The binder covers a helical face of an HPt domain-containing protein from Thermodesulfobacteriota. One part of this surface is a patch of leucines edged by a glutamate and a glutamine. Beside it runs a stretch of glycine, alanine and serine, whose small side chains leave the helix backbone accessible.

The target sequence: MADLQWNRDFALEQTGGDEELLEELLELFTISSAGDLEELKAAVAAEDPEEVIKAAHSIKGASASLGIEAIRELALAMEEDARQGSIGVARSRLAELEDLLALVQRI

The starting design, an 85-residue minibinder: MEELDLNAVAKELLKLLLKYAKKDKGVKFKEKGWTFYALPWKDKDGVHFTVYIRDPEGELKDPFQILIDNEENVEELKRRIRERV

The two are predicted to dock like this:
Amino acid sequence: MADLQWNRDFALEQTGGDEELLEELLELFTISSAGDLEELKAAVAAEDPEEVIKAAHSIKGASASLGIEAIRELALAMEEDARQGSIGVARSRLAELEDLLALVQRI
Amino acid sequence: MEELDLNAVAKELLKLLLKYAKKDKGVKFKEKGWTFYALPWKDKDGVHFTVYIRDPEGELKDPFQILIDNEENVEELKRRIRERV
Repeated sequence: MADLQWNRDFALEQTGGDEELLEELLELFTISSAGDLEELKAAVAAEDPEEVIKAAHSIKGASASLGIEAIRELALAMEEDARQGSIGVARSRLAELEDLLALVQRI
Repeated sequence: MEELDLNAVAKELLKLLLKYAKKDKGVKFKEKGWTFYALPWKDKDGVHFTVYIRDPEGELKDPFQILIDNEENVEELKRRIRERV
């Protein structure tokens, strides 16, 4: 089973201990990341590293702010590869990212 | 419902982001029924915030990332907010 490596304590600290806010922000994350995932799929299909950078950076930032480490690390890898002009990591690991994003809906 | 003053909102929000960038804590800011949540994260370039905006009807707008490095960010922050309100 894929593991988000979610640091809930860190995420809760970010909200000042507000569990209701944390739940709200996780809901916001699932909505925004679905949009970013669609942009990422389009960027991979277009073989467009600049659009991969944009979508991956957005996913990285949102996951980093909420302590969702597996998604942050995968998004970082895609972003770094794309900054070198390659979409290979994004292409090969897109399905993995989609699976991880689906797991967030279950927490 | 009164319209947002984008200059005032961007300036006030930026002050909060600059203040809290070193504290590694999120910022919540409410104005005229709009709610802004800004959560910090760091990489090799510095401190960023992911900014979430909820309108007065409760609808989530597209979030954005902003790197906080100086007060010139006011115009960038204002532009990003304008696109969502």

The binder lays its second, third and fourth strands, with nearby loops, across this face. All structures and outcomes here are computed predictions, untested by experiment. Each round makes one or two swaps in the parent sequence, meaning the best design so far, and is judged against it.

## Round 1: W41T/Q65P

On the binder's second strand, W41 lies over target K60, G61, A64 and S65. On the fourth, Q65 touches target S58 and G61 and hydrogen-bonds to the S58 backbone. The paired swap weakens predicted affinity.

T41 makes only a hydrogen bond to target S65, P65 has no lasting contact, and binder D43 loses its salt bridge to target K60. Losing the broad ring or putting proline in a strand could each be responsible.

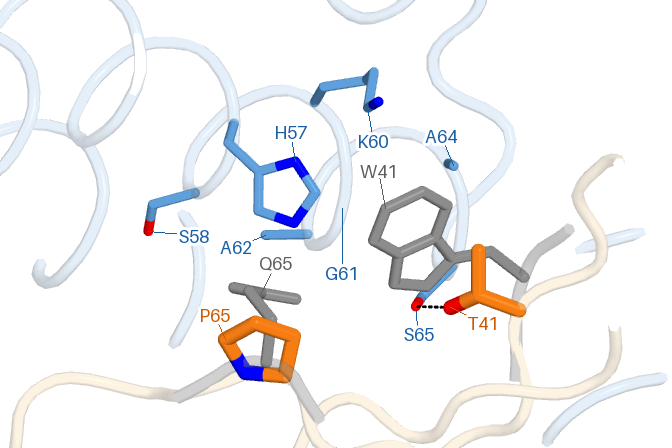
W41T/Q65P near target H57, S58, K60, G61, A64 and S65, with old side chains gray, new ones orange and target residues blue. Each close-up shows one of several predicted models, with close polar atoms joined by dashes; only those that persist from model to model count as bonds in the text.

## Round 2: I68V

I68 sits in a binder loop and makes no steady contact with the target. One would expect the I68V variant to bind more tightly than the parent sequence.

Valine makes no steady contact either, so the interface does not explain the gain. I68V is carried forward.

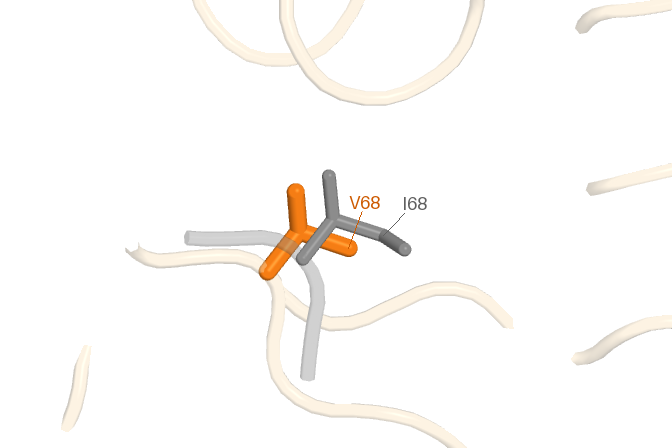
I68V, with no target residue near enough to draw.

## Round 3: H48T

H48, on the binder's third strand, only grazes target H57. In the calculations, H48T is predicted to weaken binding greatly.

Threonine loses that touch, and the backbone hydrogen bond from binder K42 to target R72 disappears. The histidine may help position the neighboring strand, a role its slight direct contact would conceal.

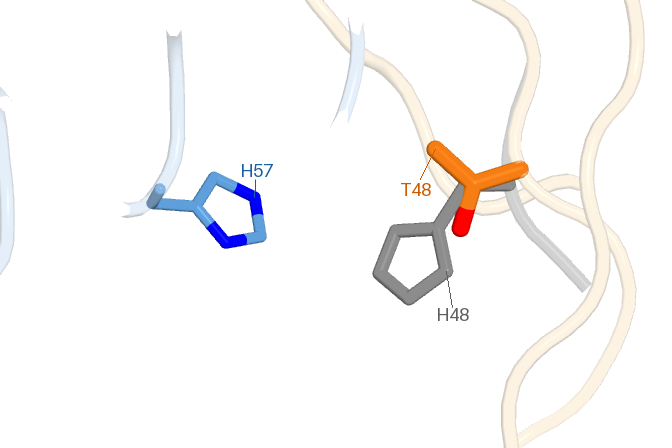
H48T beside target H57.

## Round 4: K42M/D43Q

On the binder's second strand, the K42 backbone hydrogen-bonds to target R72, and D43 forms a salt bridge with target K60. Once K42M/D43Q is made, the binder is expected to grip far more loosely than the parent sequence.

M42 has no steady contact, and Q43 only brushes K60. Binder Y52 also loses contacts, while Y37 gains some. Removing the charge opposite the target lysine is a plausible cause, though neither swap is tested alone.

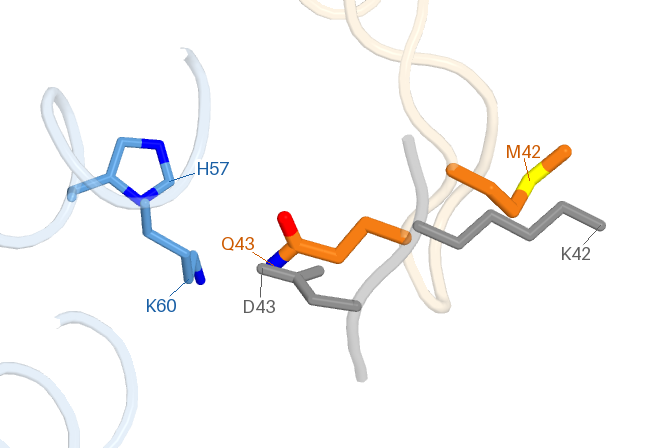
K42M/D43Q with target H57 and K60.

## Round 5: W41Y/Q65N

Binder W41 spans target H57, K60, G61, A64 and S65, while binder Q65 rests against target S58 and G61. What W41Y/Q65N does is sharply lower predicted affinity.

Tyrosine no longer reaches H57 or K60, N65 hydrogen-bonds to the target H57 backbone, and binder Y52 loses its bond to target S65. A single ring may cover this flat stretch too poorly, but the asparagine could share the blame.

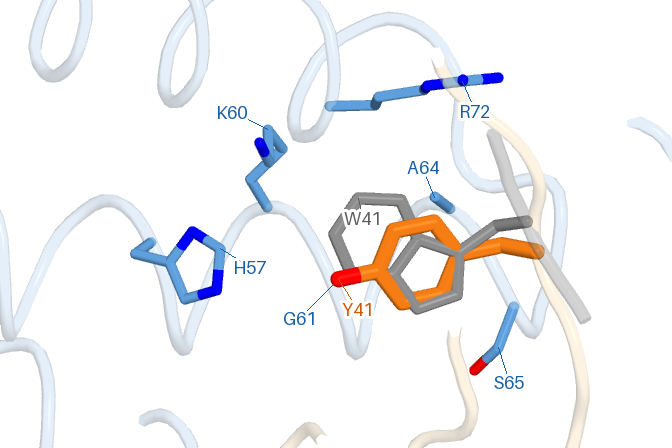
W41Y among target H57, K60, G61, A64, S65 and R72.

## Round 6: K61R/P63S

In the binder loop after the third strand, K61 skims target L28, and P63 sits against target L28 and S32. K61R/P63S weakens modelled affinity for the target.

R61 finds no stable partner, and S63 scarcely reaches S32. The loss of proline's nonpolar ring and backbone restraint is a likely contributor.

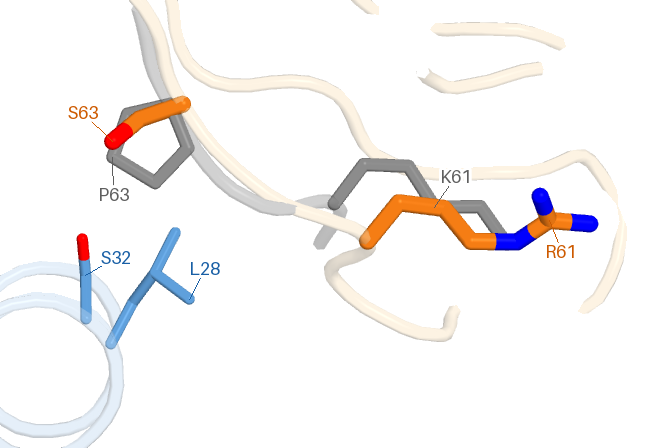
K61R/P63S near target L28 and S32.

## Round 7: R54Y/Q65F

R54, on the binder's third strand, forms a salt bridge with target E24, and binder Q65 lies against target S58 and G61. One would expect the R54Y/Q65F variant to bind far more weakly than the parent sequence.

The variant cannot be placed on the target with confidence, so its contacts are unknown. An aromatic ring may be too bulky at one or both sites, but that is conjecture.

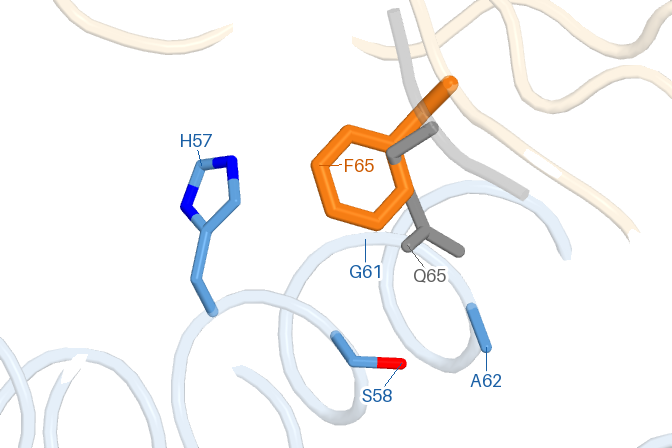
Q65F with target H57, S58, G61 and A62.

## Round 8: Y37L/L60K

Binder Y37, on the second strand, touches target L21, and binder L60, in a loop, touches target E24 and L28. Y37L/L60K is predicted to weaken binding severely.

L37 meets target L21 and L25, and the new lysine keeps both of the old leucine's partners, so lost contacts do not explain the result. A charge beside the leucine patch may be costly, as may the removal of the aromatic ring.

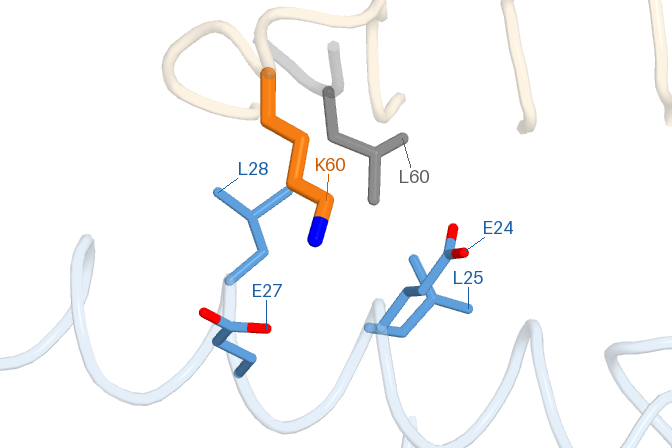
L60K against target E24, L25, E27 and L28.

## Round 9: L39M

L39, on the binder's second strand, fits against target Q14 and S65. With L39M in place, the modelled grip is looser than that of the parent sequence.

Methionine keeps Q14 and trades S65 for target L25, while the backbone of binder P40 loses its hydrogen bond to Q14. Branched leucine may seat this strand better than a longer, flexible chain does.

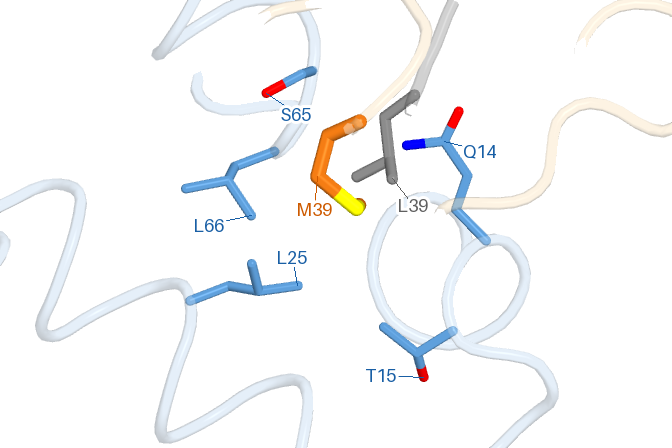
L39M among target Q14, T15, L25, S65 and L66.

## Round 10: Y52L

Y52, on the binder's third strand, presses on target L25 and L28 and hydrogen-bonds to target S65. The effect of Y52L is a large fall in predicted affinity.

Leucine retains only L28, and binder T50 takes up a bond to S65. Tyrosine probably suits this site because its ring covers the leucines while its hydroxyl reaches the serine, which leucine cannot imitate.

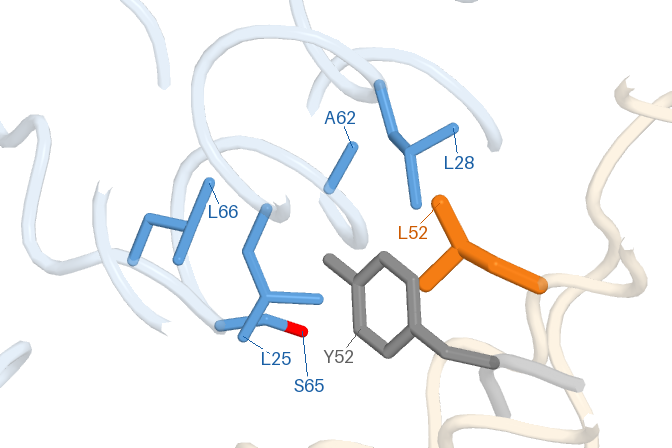
Y52L with target L25, L28, A62, S65 and L66.

## Round 11: P63N

Binder P63 rests its ring on target L28 and S32. P63N reduces computed affinity for the target.

Asparagine gives up that packing for a hydrogen bond to S32. As with the serine in round 6, a polar side chain seems a poor substitute for a compact ring that also stiffens the loop.

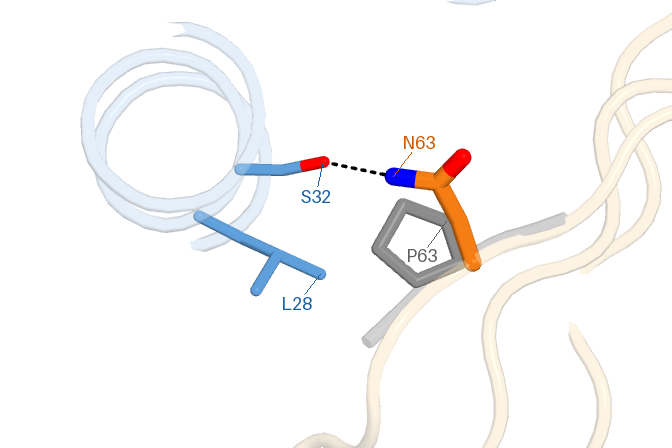
P63N beside target L28 and S32.

## Round 12: D24G/L60W

Both positions lie in binder loops, D24 without steady target contact and L60 against target E24 and L28. One would expect the D24G/L60W variant to bind more tightly than the parent sequence.

W60 spreads over target L21, E24, L25 and L28 and hydrogen-bonds to E24, while G24 stays out of contact. Fuller coverage of the leucine patch is the likely reason, although the glycine's contribution cannot be separated. Both swaps are carried forward.

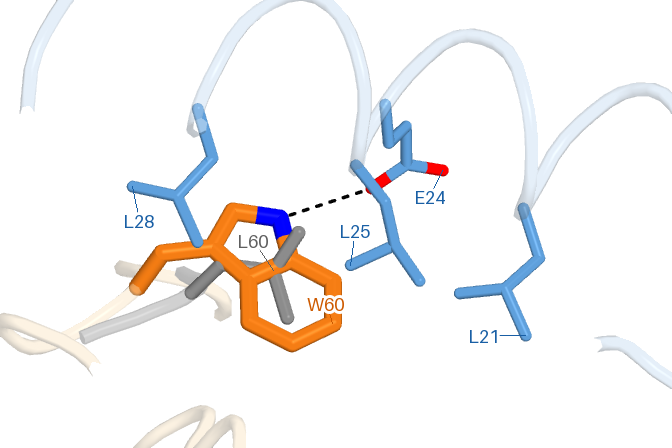
L60W against target L21, E24, L25 and L28.

## Round 13: Q65H

Binder Q65 touches target S58 and G61 and, in this parent sequence, hydrogen-bonds to the S58 backbone. The calculations predict that Q65H weakens binding.

Histidine keeps these contacts, adds another bond to S58 and reaches target A62. However, binder D62 loses its hydrogen bond to target S32, and binder P63 leaves target L28. Accommodating the ring may cost the nearby loop its fit.

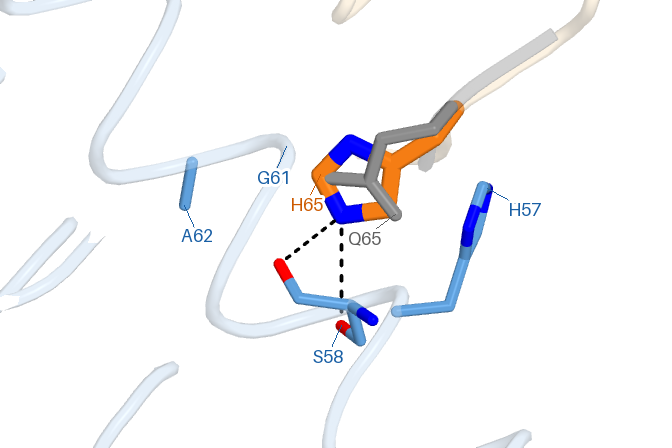
Q65H near target H57, S58, G61 and A62.

## Round 14: R54Q

Binder R54 pairs its positive charge with target E24. Once R54Q is made, the binder is expected to grip about as tightly as the parent sequence.

Glutamine hardly reaches E24, which suggests that the salt bridge adds little, perhaps because water competes for both charges. The parent sequence keeps R54.

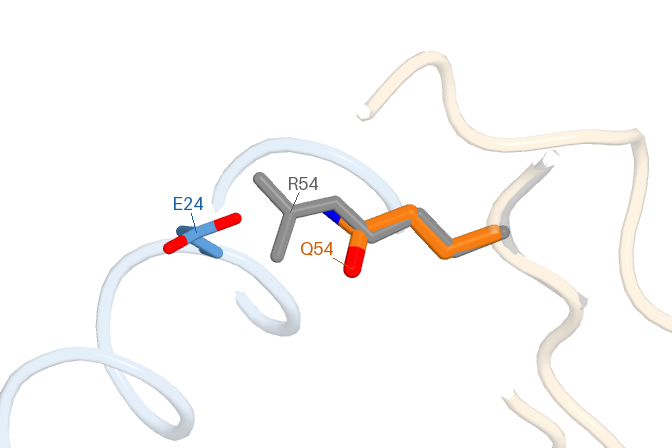
R54Q beside target E24.

## Round 15: Q65S

Binder Q65 again starts against target S58 and G61, with its bond to the S58 backbone. What Q65S does is leave predicted affinity about unchanged.

The serine only grazes target G61 and A62. Binder T50 gains packing on target G61 and S65, while binder W41 and P63 lose some of theirs. Glutamine's hydrogen bond appears dispensable, possibly because a small residue lets the sheet resettle. The swap is not kept.

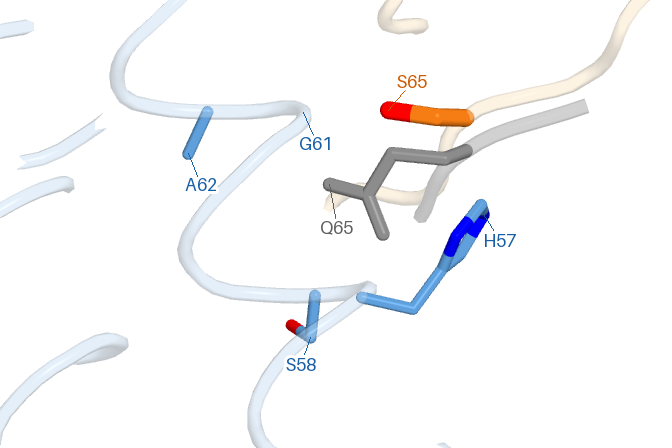
Q65S with target H57, S58, G61 and A62.

## Round 16: G26S

G26, in a binder loop, has no steady target contact in the parent sequence. G26S improves predicted affinity.

Serine hydrogen-bonds to the backbone of target Q14, although binder P40 stops packing against that residue. The small polar side chain plausibly secures this edge of the interface. G26S is carried forward.

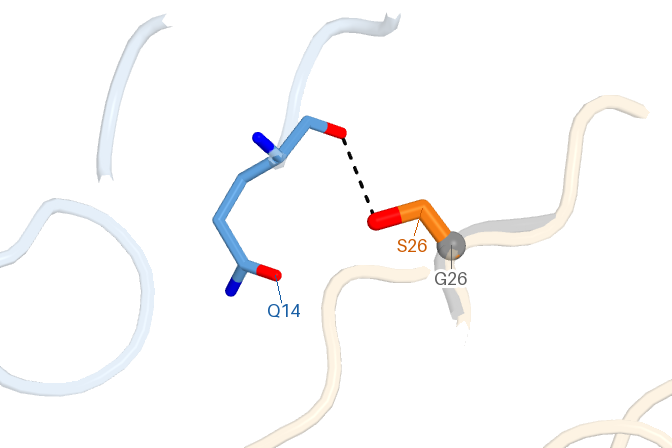
G26S beside target Q14.

## Round 17: N7D/E31Y

Neither N7, in the binder's first helix, nor E31, in its first strand, has a lasting target contact. One would expect the N7D/E31Y variant to bind about as tightly as the parent sequence.

The new residues also stay clear of the target, which probably explains the tolerance. Neither is kept.

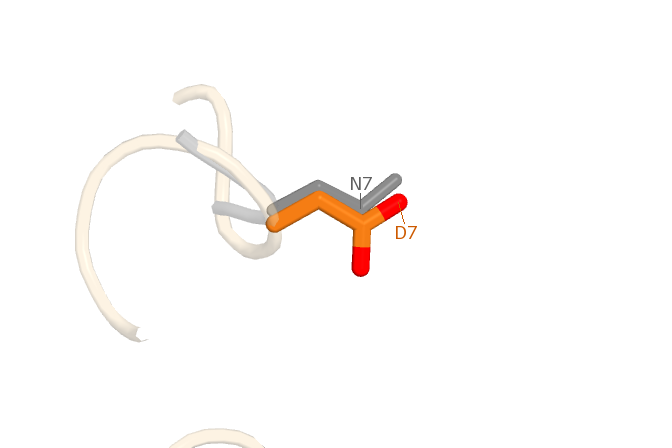
N7D, with no target residue close enough to show.

## Round 18: A8E/R80K

A8 and R80 lie in the binder's first and second helices, without steady target contacts. A8E/R80K is predicted to leave binding essentially unchanged.

Neither replacement engages the target, so the added negative charge seems to matter little. The parent sequence stands.

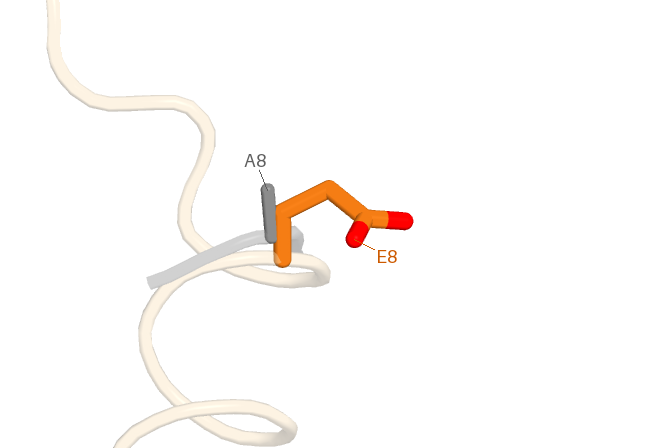
A8E, with no target residue within drawing range.

## Round 19: L39Q

Binder L39 nestles against target Q14 and S65. Once L39Q is made, the predicted grip is looser than that of the parent sequence.

Glutamine makes only glancing contacts with target Q14, T15, L25, S65 and L66, and binder W41, W60 and Q65 lose interactions too. Taken with L39M, this suggests that the site favors leucine's shape as well as its nonpolar character.

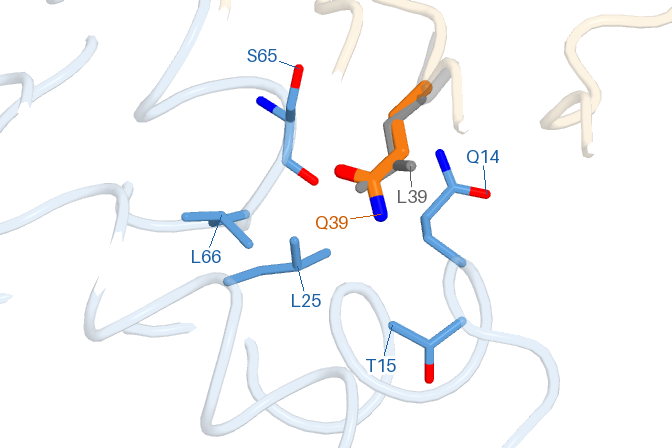
L39Q among target Q14, T15, L25, S65 and L66.

## The final design

The best design carries D24G/G26S/L60W/I68V. It is predicted to bind far better than the starting design, and its interface is modelled with confidence.

Its sequence: MEELDLNAVAKELLKLLLKYAKKGKSVKFKEKGWTFYALPWKDKDGVHFTVYIRDPEGEWKDPFQILVDNEENVEELKRRIRERV

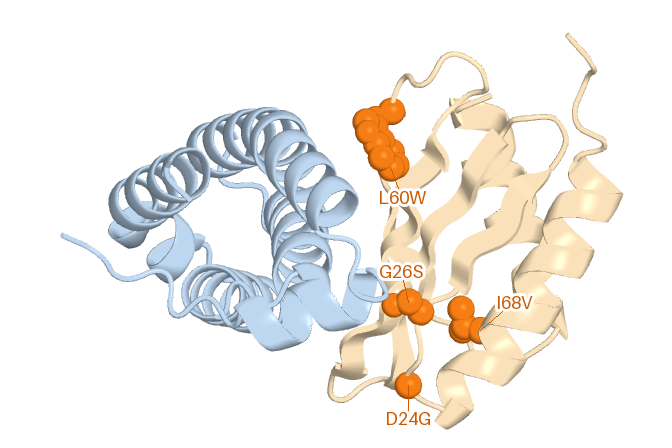
The final complex, with the target pale blue, the binder pale orange and side chains that differ from the start as orange spheres.

## What the target wants

Over the target's leucine patch, L21, L25 and L28, the predictions favor aromatic side chains that can also hydrogen-bond. Binder Y52 is the clearest case, while W60 and Y37 are supported only by paired swaps. Leucine is preferred at binder position 39 and proline at 63.

Over the small residues around target G61, the predictions favor keeping the broad ring of binder W41, with D43 opposite target K60, again on paired evidence. Binder H48 matters greatly despite its light contact. Elsewhere on the binder, serine is favored at 26, facing the target Q14 backbone, and valine at 68, for reasons the contacts do not reveal. Position 54 accepts arginine or glutamine, and 65 accepts glutamine or serine.

The predictions disfavor shrinking the binder's interface aromatics, putting polar residues at 39 or 63, and introducing a ring at 65 or, less certainly, a lysine at 60. A new contact with this target is best judged together with the contacts it displaces.